# Designing a minibinder against a DUF6329 protein

The target was a DUF6329 domain-containing protein from Bacillota, possibly a single domain of it.

Target sequence: MGSISLEDFAQAEITAVKFSSPYLDGLLPLDTITVEDANTLALCLQEMEQEDGELMKFCAVLEVEQPGAFTEAVSIAMDRDDYELVPEDMDEYGKQVLRRTGADDEVIDTIDGYMDFSRLGEDSMAEDGVRRTEFGLARRLSKPFPPAPEIGQAMM

Starting binder: MRRRRRRRFRFEVEEEDEELEEAIEAFEEAVEQVNEKFGPYYFYEKAEPENRFVYKGKVYEIKNAREEVDEDGDIVIYGKVERISSPLSLPQ

In silico complex, binder last:
């Protein structure tokens, strides 16, 4: 249930926003919400509900991106194919990394058991900009996420 | 820093077998593809007997595997490749 329920759609009378998923309430910047953007996000959430993992991917990306305006969160939802959840299993991630170079499943299957895919996966995390979130590991396909400099330094 | 050594495979067959030779070539090309793209760090040593690989849904076994270091410092793994029965219980 990834849809949005809105009460009192008029901008001056919006008093509450309810989301089907409680995690979305903490991830979305509601100060700039409009009815048009809310309806657009609701349609995106309905689409995400149709595919396993899409809502969790969206939540992970929102945690990383921390959009400052609601329209930015909608843009993320509309461009969600630019992101992917990275498997926690580094063997599987290493296989994905090899696939990106053009290797097909026949190549991967042939060398499975001889290649240390887990090591390839682990070595690839920093270069790919993989970020750990409460909802899983996430990365951006078009341009790797930068490291988390503000948070990491503040935690000294 | 670990010294990079390319790992290569040199397999042989008892008799001429076009399908078996194709499988060996595919394996060796896959290894070379990885080494070219990512460097020589990602293959295990093959000193263990009874190693297997899959090609086009068929299972091949590497017998009498041994490892040698060639004059360029590359690790070369030798063995005899045999096709074994294909019960089709492949990892998913």

Every structure and outcome here reflects a computer model's view of the interface, not a lab measurement.

## The binder's strands and loops

Trial 1 made Val13Pro in the binder's first strand, where the valine had no steady contact with the target. The mutation rendered the binder stickier in the prediction, and this became the working design. The proline made no steady contact either. Elsewhere, binder Arg2 no longer sat near the like-charged target Arg119, and binder Ile62 came off target Tyr114. Less repulsion may have helped, though the link to the proline was unclear.

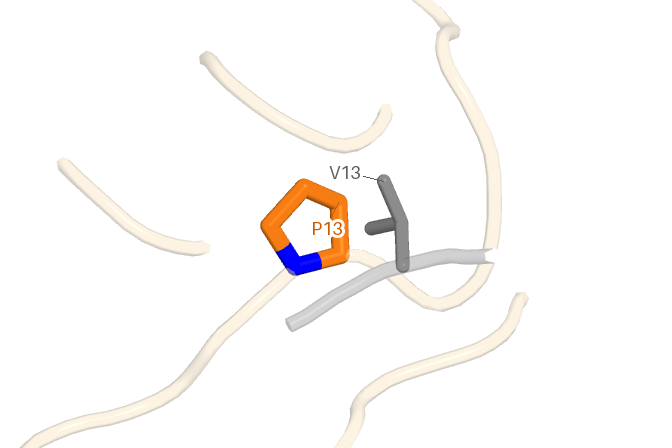
Val13Pro, with the old side chain in gray and the new one in orange; target residues, blue in these close-ups, are too distant to appear here. The close-ups each come from a single predicted structure, whose polar contacts are dashed; some don't hold up in repeat predictions, and the text doesn't count them.

Trial 2 tried Phe27Met/Pro87Ala. Phe27, on the binder's first helix, lay against target Thr110, Ile111 and Tyr114, while Pro87 sat in a loop with no lasting contact. Predicted affinity came out far behind the working design. Methionine kept Thr110 and Tyr114 but lost Ile111. A flexible chain may have filled this space less well than a flat ring, although Pro87Ala could have contributed.

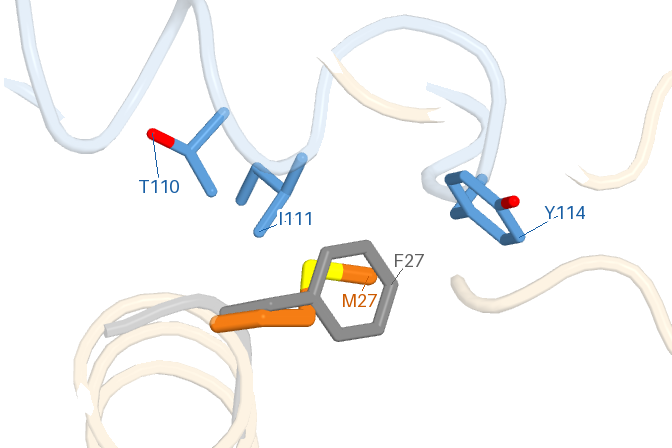
Phe27Met beside target Thr110, Ile111 and Tyr114.

Trial 3 combined Lys37Thr/Phe43Tyr/Asn51Val/Arg52Ser. Helical Lys37 touched target Thr101, and loop residue Phe43 touched target Ile111, Tyr114 and Met115. Asn51 grazed that tyrosine, and Arg52 formed a backbone hydrogen bond with it. The model expected diminished binding. Thr37 kept its contact and Val51 settled against Tyr114, but Tyr43 lost Ile111 and Ser52 lost the hydrogen bond. Either loss might have outweighed the added packing.

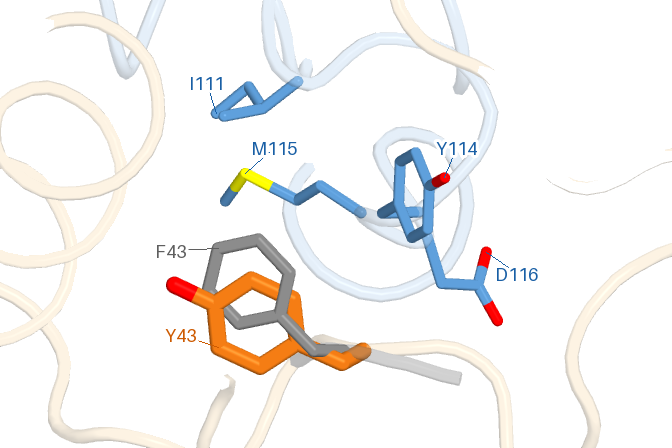
Phe43Tyr with target Ile111, Tyr114, Met115 and Asp116.

Trial 4 looked at Phe9Tyr, where the binder's first strand rested against target Tyr114. The predicted call was no real change, so the mutation was not kept. The new ring made the same contact, and its hydroxyl apparently added little.

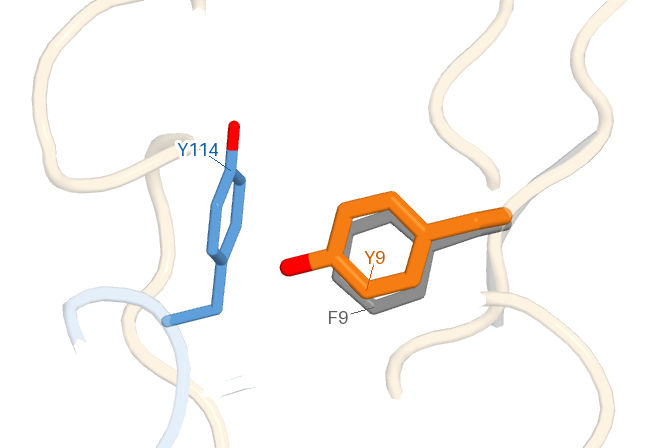
Phe9Tyr next to target Tyr114.

Trial 5 introduced Pro49Met/Glu82Arg, in a loop and the fifth strand respectively. Neither original residue had a steady target contact. The pair made the modelled binder stickier, and both mutations joined the working design. Arg82 stayed off the interface, but Met49 packed against target Tyr114. Neighboring binder Glu50 gained a backbone-to-backbone hydrogen bond with target Gly113 and a backbone hydrogen bond to Tyr114. Removing the rigid proline plausibly let the loop settle onto the target, though neither mutation was tested alone.

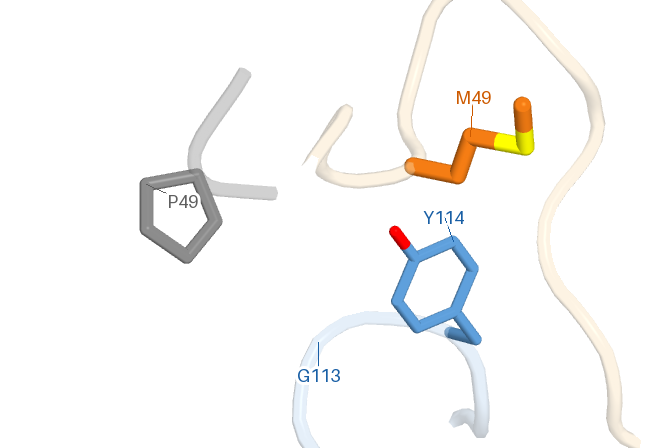
Pro49Met near target Gly113 and Tyr114, with the old binder laid onto the new pose.

Trial 6 tried Arg5Lys/Phe9Tyr/Glu50Ser/Ser86Pro. Loop residues Arg5 and Ser86 had no steady contacts, Phe9 now only brushed target Tyr114, and Glu50 held target Gly113 and Tyr114. Computed affinity came out ahead, and all four were carried forward. Tyr9 sat more firmly on Tyr114, Ser50 preserved the backbone bonds, and Lys5 and Pro86 stayed clear. Binder Arg4 no longer crowded target Arg119, while binder Phe43 lost some packing. Reduced repulsion or closer ring contact could explain the gain, but no single mutation could be credited.

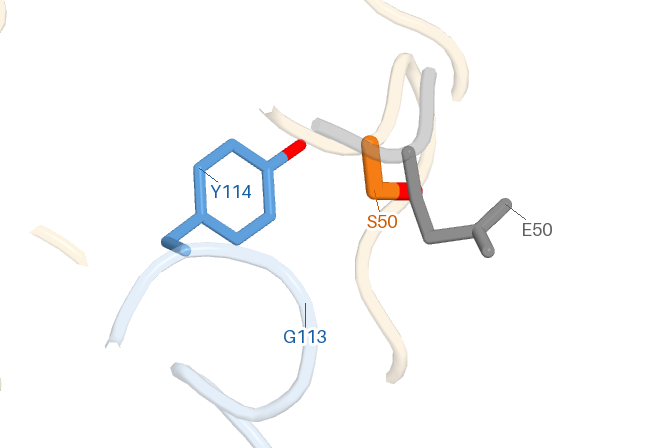
Glu50Ser alongside target Gly113 and Tyr114.

## The target's face from Val97 to Asp123

Trial 7 made Tyr9Trp/Phe38Ile/Met49Gln/Arg52Lys. Tyr9, Met49 and Arg52 all met target Tyr114, while Phe38, on the first helix, lay in a largely hydrophobic patch of target Val97, Leu98, Thr101, Met115 and Leu120. The model expected weaker binding. The three replacements around Tyr114 kept their contacts, but Ile38 reached only the two leucines, and binder Phe53 left Tyr114. An underfilled patch was a likely cause.

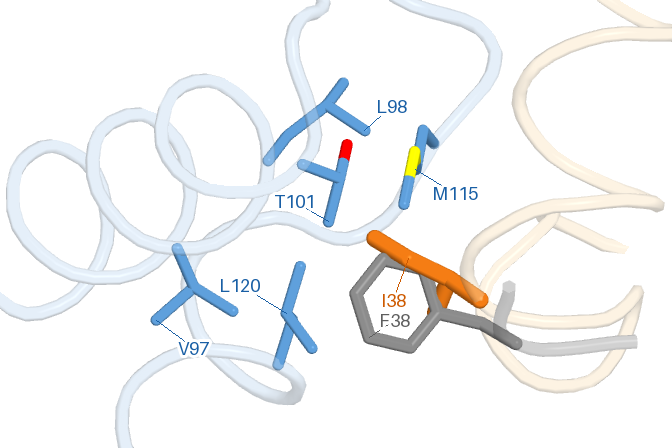
Phe38Ile among target Val97, Leu98, Thr101, Met115 and Leu120.

Trial 8 looked at Tyr42Pro alone. This loop tyrosine packed against target Met115, Arg119, Leu120 and Asp123, hydrogen bonded to Asp123, and paired its backbone with that of target Asp116. The prediction was sharply reduced binding. Proline retained the backbone pairing and touched Arg119, but lost the rest. Binder Tyr41 picked up a bond to Asp123 while losing its own to Arg119. The backbone pairing apparently could not make up for the missing ring and hydroxyl.

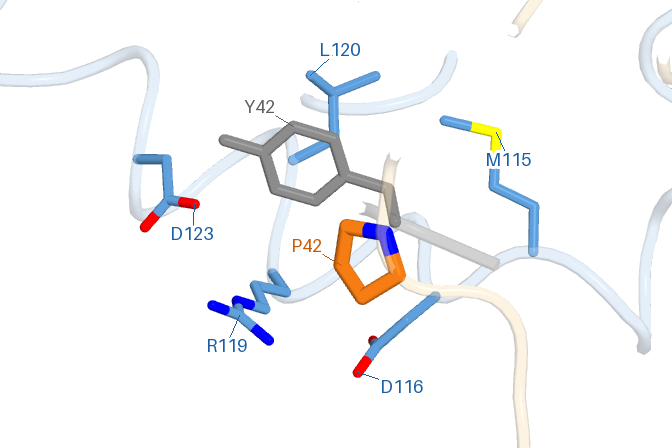
Tyr42Pro with target Met115, Asp116, Arg119, Leu120 and Asp123.

Trial 9 paired Phe38Pro/Ile62Thr, changing the ring in the target's hydrophobic patch and a third-strand residue that skimmed target Tyr114. The binder was predicted to be far less sticky. Thr62 gained a hydrogen bond to Tyr114, but Pro38 had no steady contact at all. Proline probably both emptied the patch and disturbed the helix, since it lacks the backbone NH that helices use for hydrogen bonding.

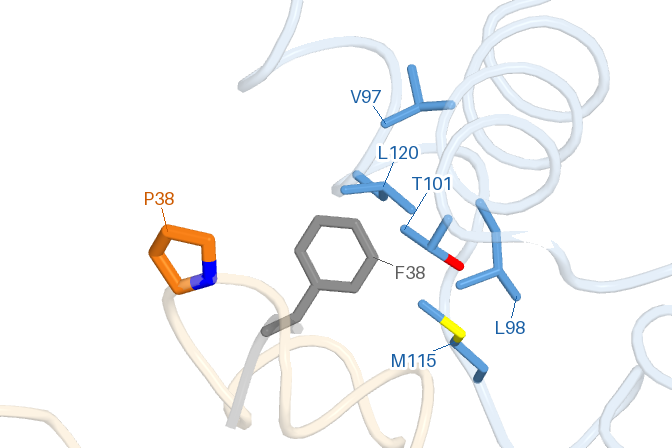
Phe38Pro by target Val97, Leu98, Thr101, Met115 and Leu120.

Trial 10 tried Phe27Met/Lys56Arg. In this working design, Phe27 touched target Thr110 and Tyr114, and loop residue Lys56 leaned on target Glu106. Predicted affinity fell behind. Met27 touched the same residues and Arg56 formed a salt bridge with Glu106, so the contacts did not explain the drop. Phe27Met was, however, shared with trial 2, which pointed to the lost ring.

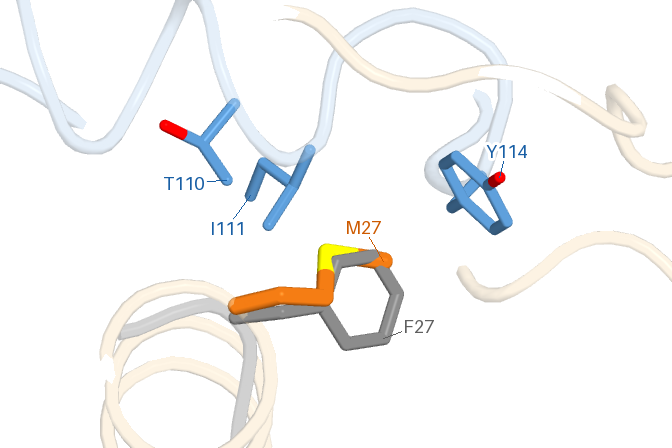
Phe27Met near target Thr110, Ile111 and Tyr114.

Trial 11 made Phe38Leu/Phe43Met. Phe38 spanned the target's hydrophobic patch, whereas Phe43 by now only grazed target Tyr114 and Met115. The model expected diminished binding. Met43 packed more closely on both, but Leu38, like isoleucine before it, reached only target Leu98 and Leu120. This suggested that the patch needed the breadth of a ring as well as a hydrophobic side chain.

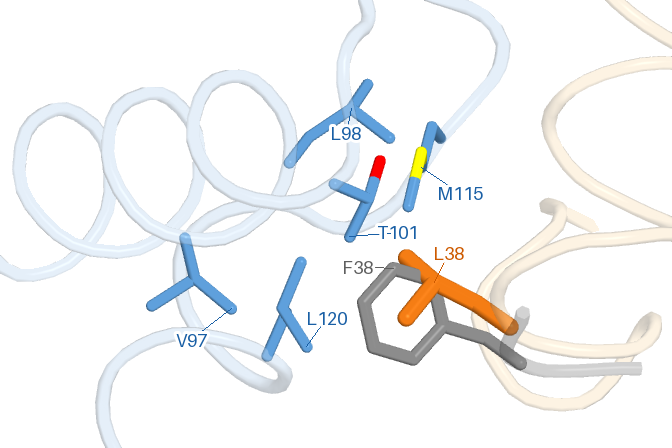
Phe38Leu facing target Val97, Leu98, Thr101, Met115 and Leu120.

## The binder's first helix and the loops that follow

Trial 12 looked at Ala30Arg, where a small helical residue sat against target Val107. The predicted call was much weaker binding. Arginine added a salt bridge to target Glu106 and hydrogen bonds to that residue's backbone and to target Thr110. However, binder Tyr55 and Lys56 both lost their hold on Glu106. The long, charged side chain probably displaced its neighbors from a spot better suited to a methyl group.

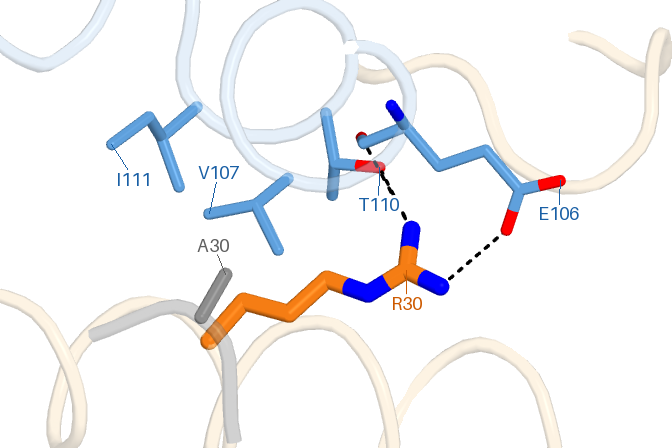
Ala30Arg with target Glu106, Val107, Thr110 and Ile111.

Trial 13 made Tyr42Ala, at the loop residue reaching from target Met115 to Asp123. This left the modelled binder far less sticky. Alanine kept Met115 and the backbone bond with target Asp116, but lost target Arg119, Leu120 and Asp123. With proline and alanine each tested alone, the tyrosine side chain itself appeared to matter.

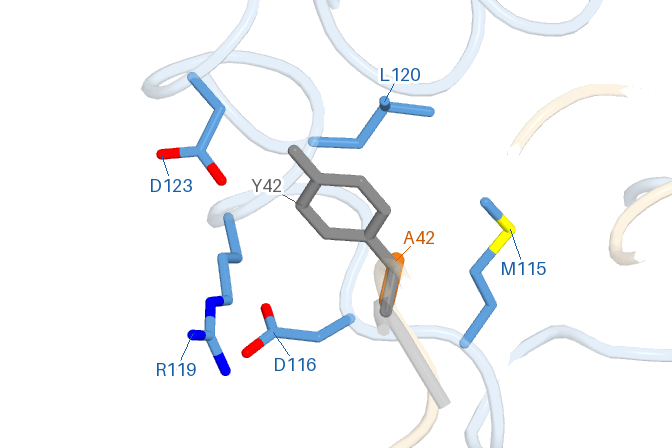
Tyr42Ala beside target Met115, Asp116, Arg119, Leu120 and Asp123.

Trial 14 tried Phe27Met/Ser50Leu. Phe27 rested on target Thr110 and Tyr114, and Ser50 made backbone bonds to target Gly113 and Tyr114. Computed affinity came out far behind. Met27 again kept its contacts, while Leu50 touched only Tyr114 and lost both bonds. Leucine may have shifted the loop out of position, compounding any cost of losing the ring at 27.

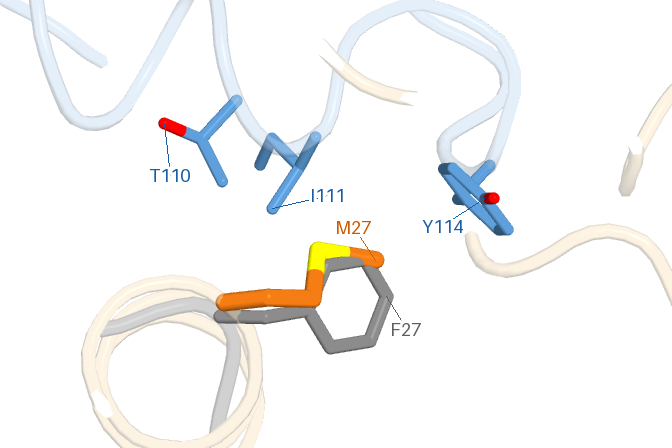
Phe27Met shown with target Thr110, Ile111 and Tyr114.

Trial 15 combined Phe27Trp/Tyr41Phe, changing the ring on target Thr110 and Tyr114 and a loop residue with a backbone bond to target Arg119. The model expected greatly diminished binding. Both replacements preserved those contacts, but binder Tyr9 came away from Tyr114. Tryptophan may have been too bulky for this corner, though an effect of the missing hydroxyl at 41 could not be excluded.

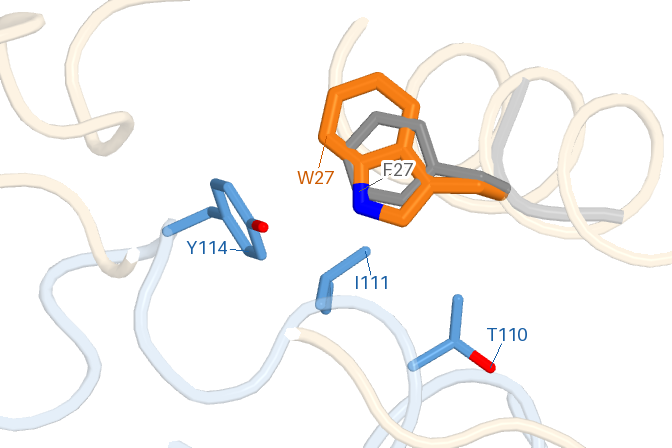
Phe27Trp against target Thr110, Ile111 and Tyr114.

Trial 16 looked at Phe27Asn/Ala30Lys/Lys37Gln/Arg52Ala. Phe27 touched target Thr110 and Tyr114, Ala30 target Val107, and Lys37 target Thr101, while Arg52 had its backbone bond with Tyr114. Predicted binding dropped steeply. Asn27 hydrogen bonded to Tyr114, Lys30 formed a salt bridge with target Glu106, and Gln37 kept its contact. Ala52 lost touch with the target, and binder Ser50 lost its bond to Tyr114. As in trial 12, new polar bonds seemed a poor exchange for the original fit.

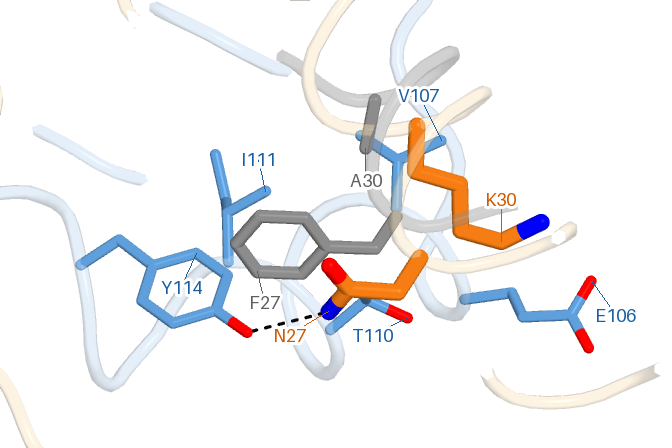
Ala30Lys and Phe27Asn with target Glu106, Val107, Thr110, Ile111 and Tyr114.

Trial 17 paired Tyr42Gln/Ile62Val. Tyr42 covered target Met115, Arg119, Leu120 and Asp123, and Ile62 brushed target Tyr114. The pair rendered the binder much less sticky in the model. Val62 behaved like isoleucine, while Gln42 kept only Arg119 and the backbone bond to target Asp116. A flexible polar side chain apparently could not stand in for tyrosine.

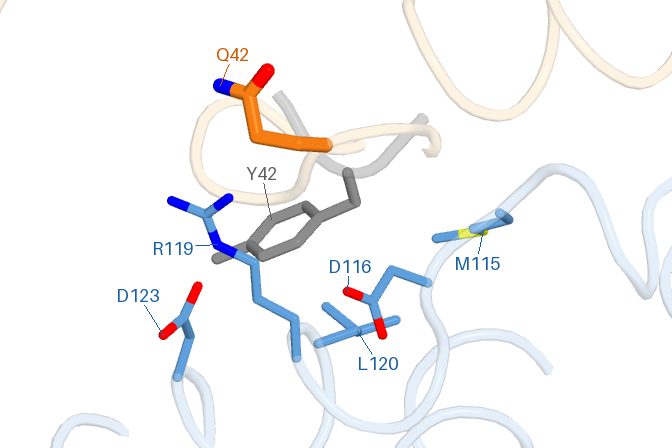
Tyr42Gln near target Met115, Asp116, Arg119, Leu120 and Asp123.

Trial 18 made Val34Ile/Tyr42Phe/Met49Pro/Ser50Glu. Helical Val34 touched target Leu98 and Met115, Tyr42 bonded to target Asp116 and Asp123, and Met49 and Ser50 lay along target Tyr114, with Ser50 also bonded to target Gly113. Predicted affinity came out far behind. Ile34 traded Met115 for target Ile111. Phe42 lost both bonds and touched only Tyr114 and Met115, with binder Tyr41 taking over the Asp116 pairing. Pro49 lost contact, and Glu50 let go of Gly113. Both loops seemed to have shifted, so the missing hydroxyl could not take all the blame.

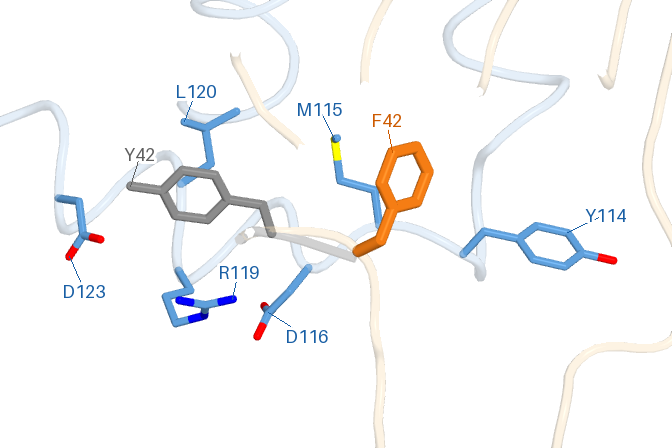
Tyr42Phe with target Tyr114, Met115, Asp116, Arg119, Leu120 and Asp123.

## The interface as a whole

The best design was the one from trial 6, carrying Arg5Lys/Phe9Tyr/Val13Pro/Pro49Met/Glu50Ser/Glu82Arg/Ser86Pro. It was predicted to bind far better than the start, and its interface was modelled with confidence.

Final binder: MRRRKRRRYRFEPEEEDEELEEAIEAFEEAVEQVNEKFGPYYFYEKAEMSNRFVYKGKVYEIKNAREEVDEDGDIVIYGKVRRISPPLSLPQ

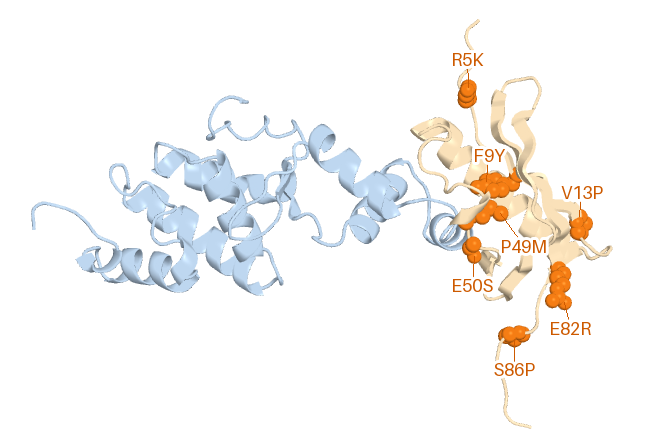
The final complex, with the target in pale blue, the binder in pale orange and side chains that differ from the start as orange spheres.

The predictions favored a binder built around three aromatic residues. Tyr42 had the clearest support, laying its ring across target Met115, Arg119 and Leu120 and hydrogen bonding to target Asp123. Phe38 filled the patch around target Leu98 and Leu120, and Phe27 fitted against target Thr110 and Tyr114. Every replacement of either phenylalanine came with weaker predicted binding, though always alongside other mutations.

The model also favored surrounding target Tyr114, here with binder Tyr9, Tyr44, Met49 and Phe53. Backbone hydrogen bonds from binder residues 42, 44, 50 and 52 held the target's loop from Gly113 to Asp116, and binder position 30 did best as a small alanine against target Val107.

The predictions argued against smaller side chains at binder positions 38 and 42, methionine, asparagine or tryptophan at 27, long charged residues at 30, and probably proline at 49 or leucine at 50. They also hinted at keeping the binder's N-terminal arginines away from target Arg119. No variant that added a salt bridge to target Glu106 came out ahead, so the computed preference was for well-fitted rings and intact backbone pairing over extra charge.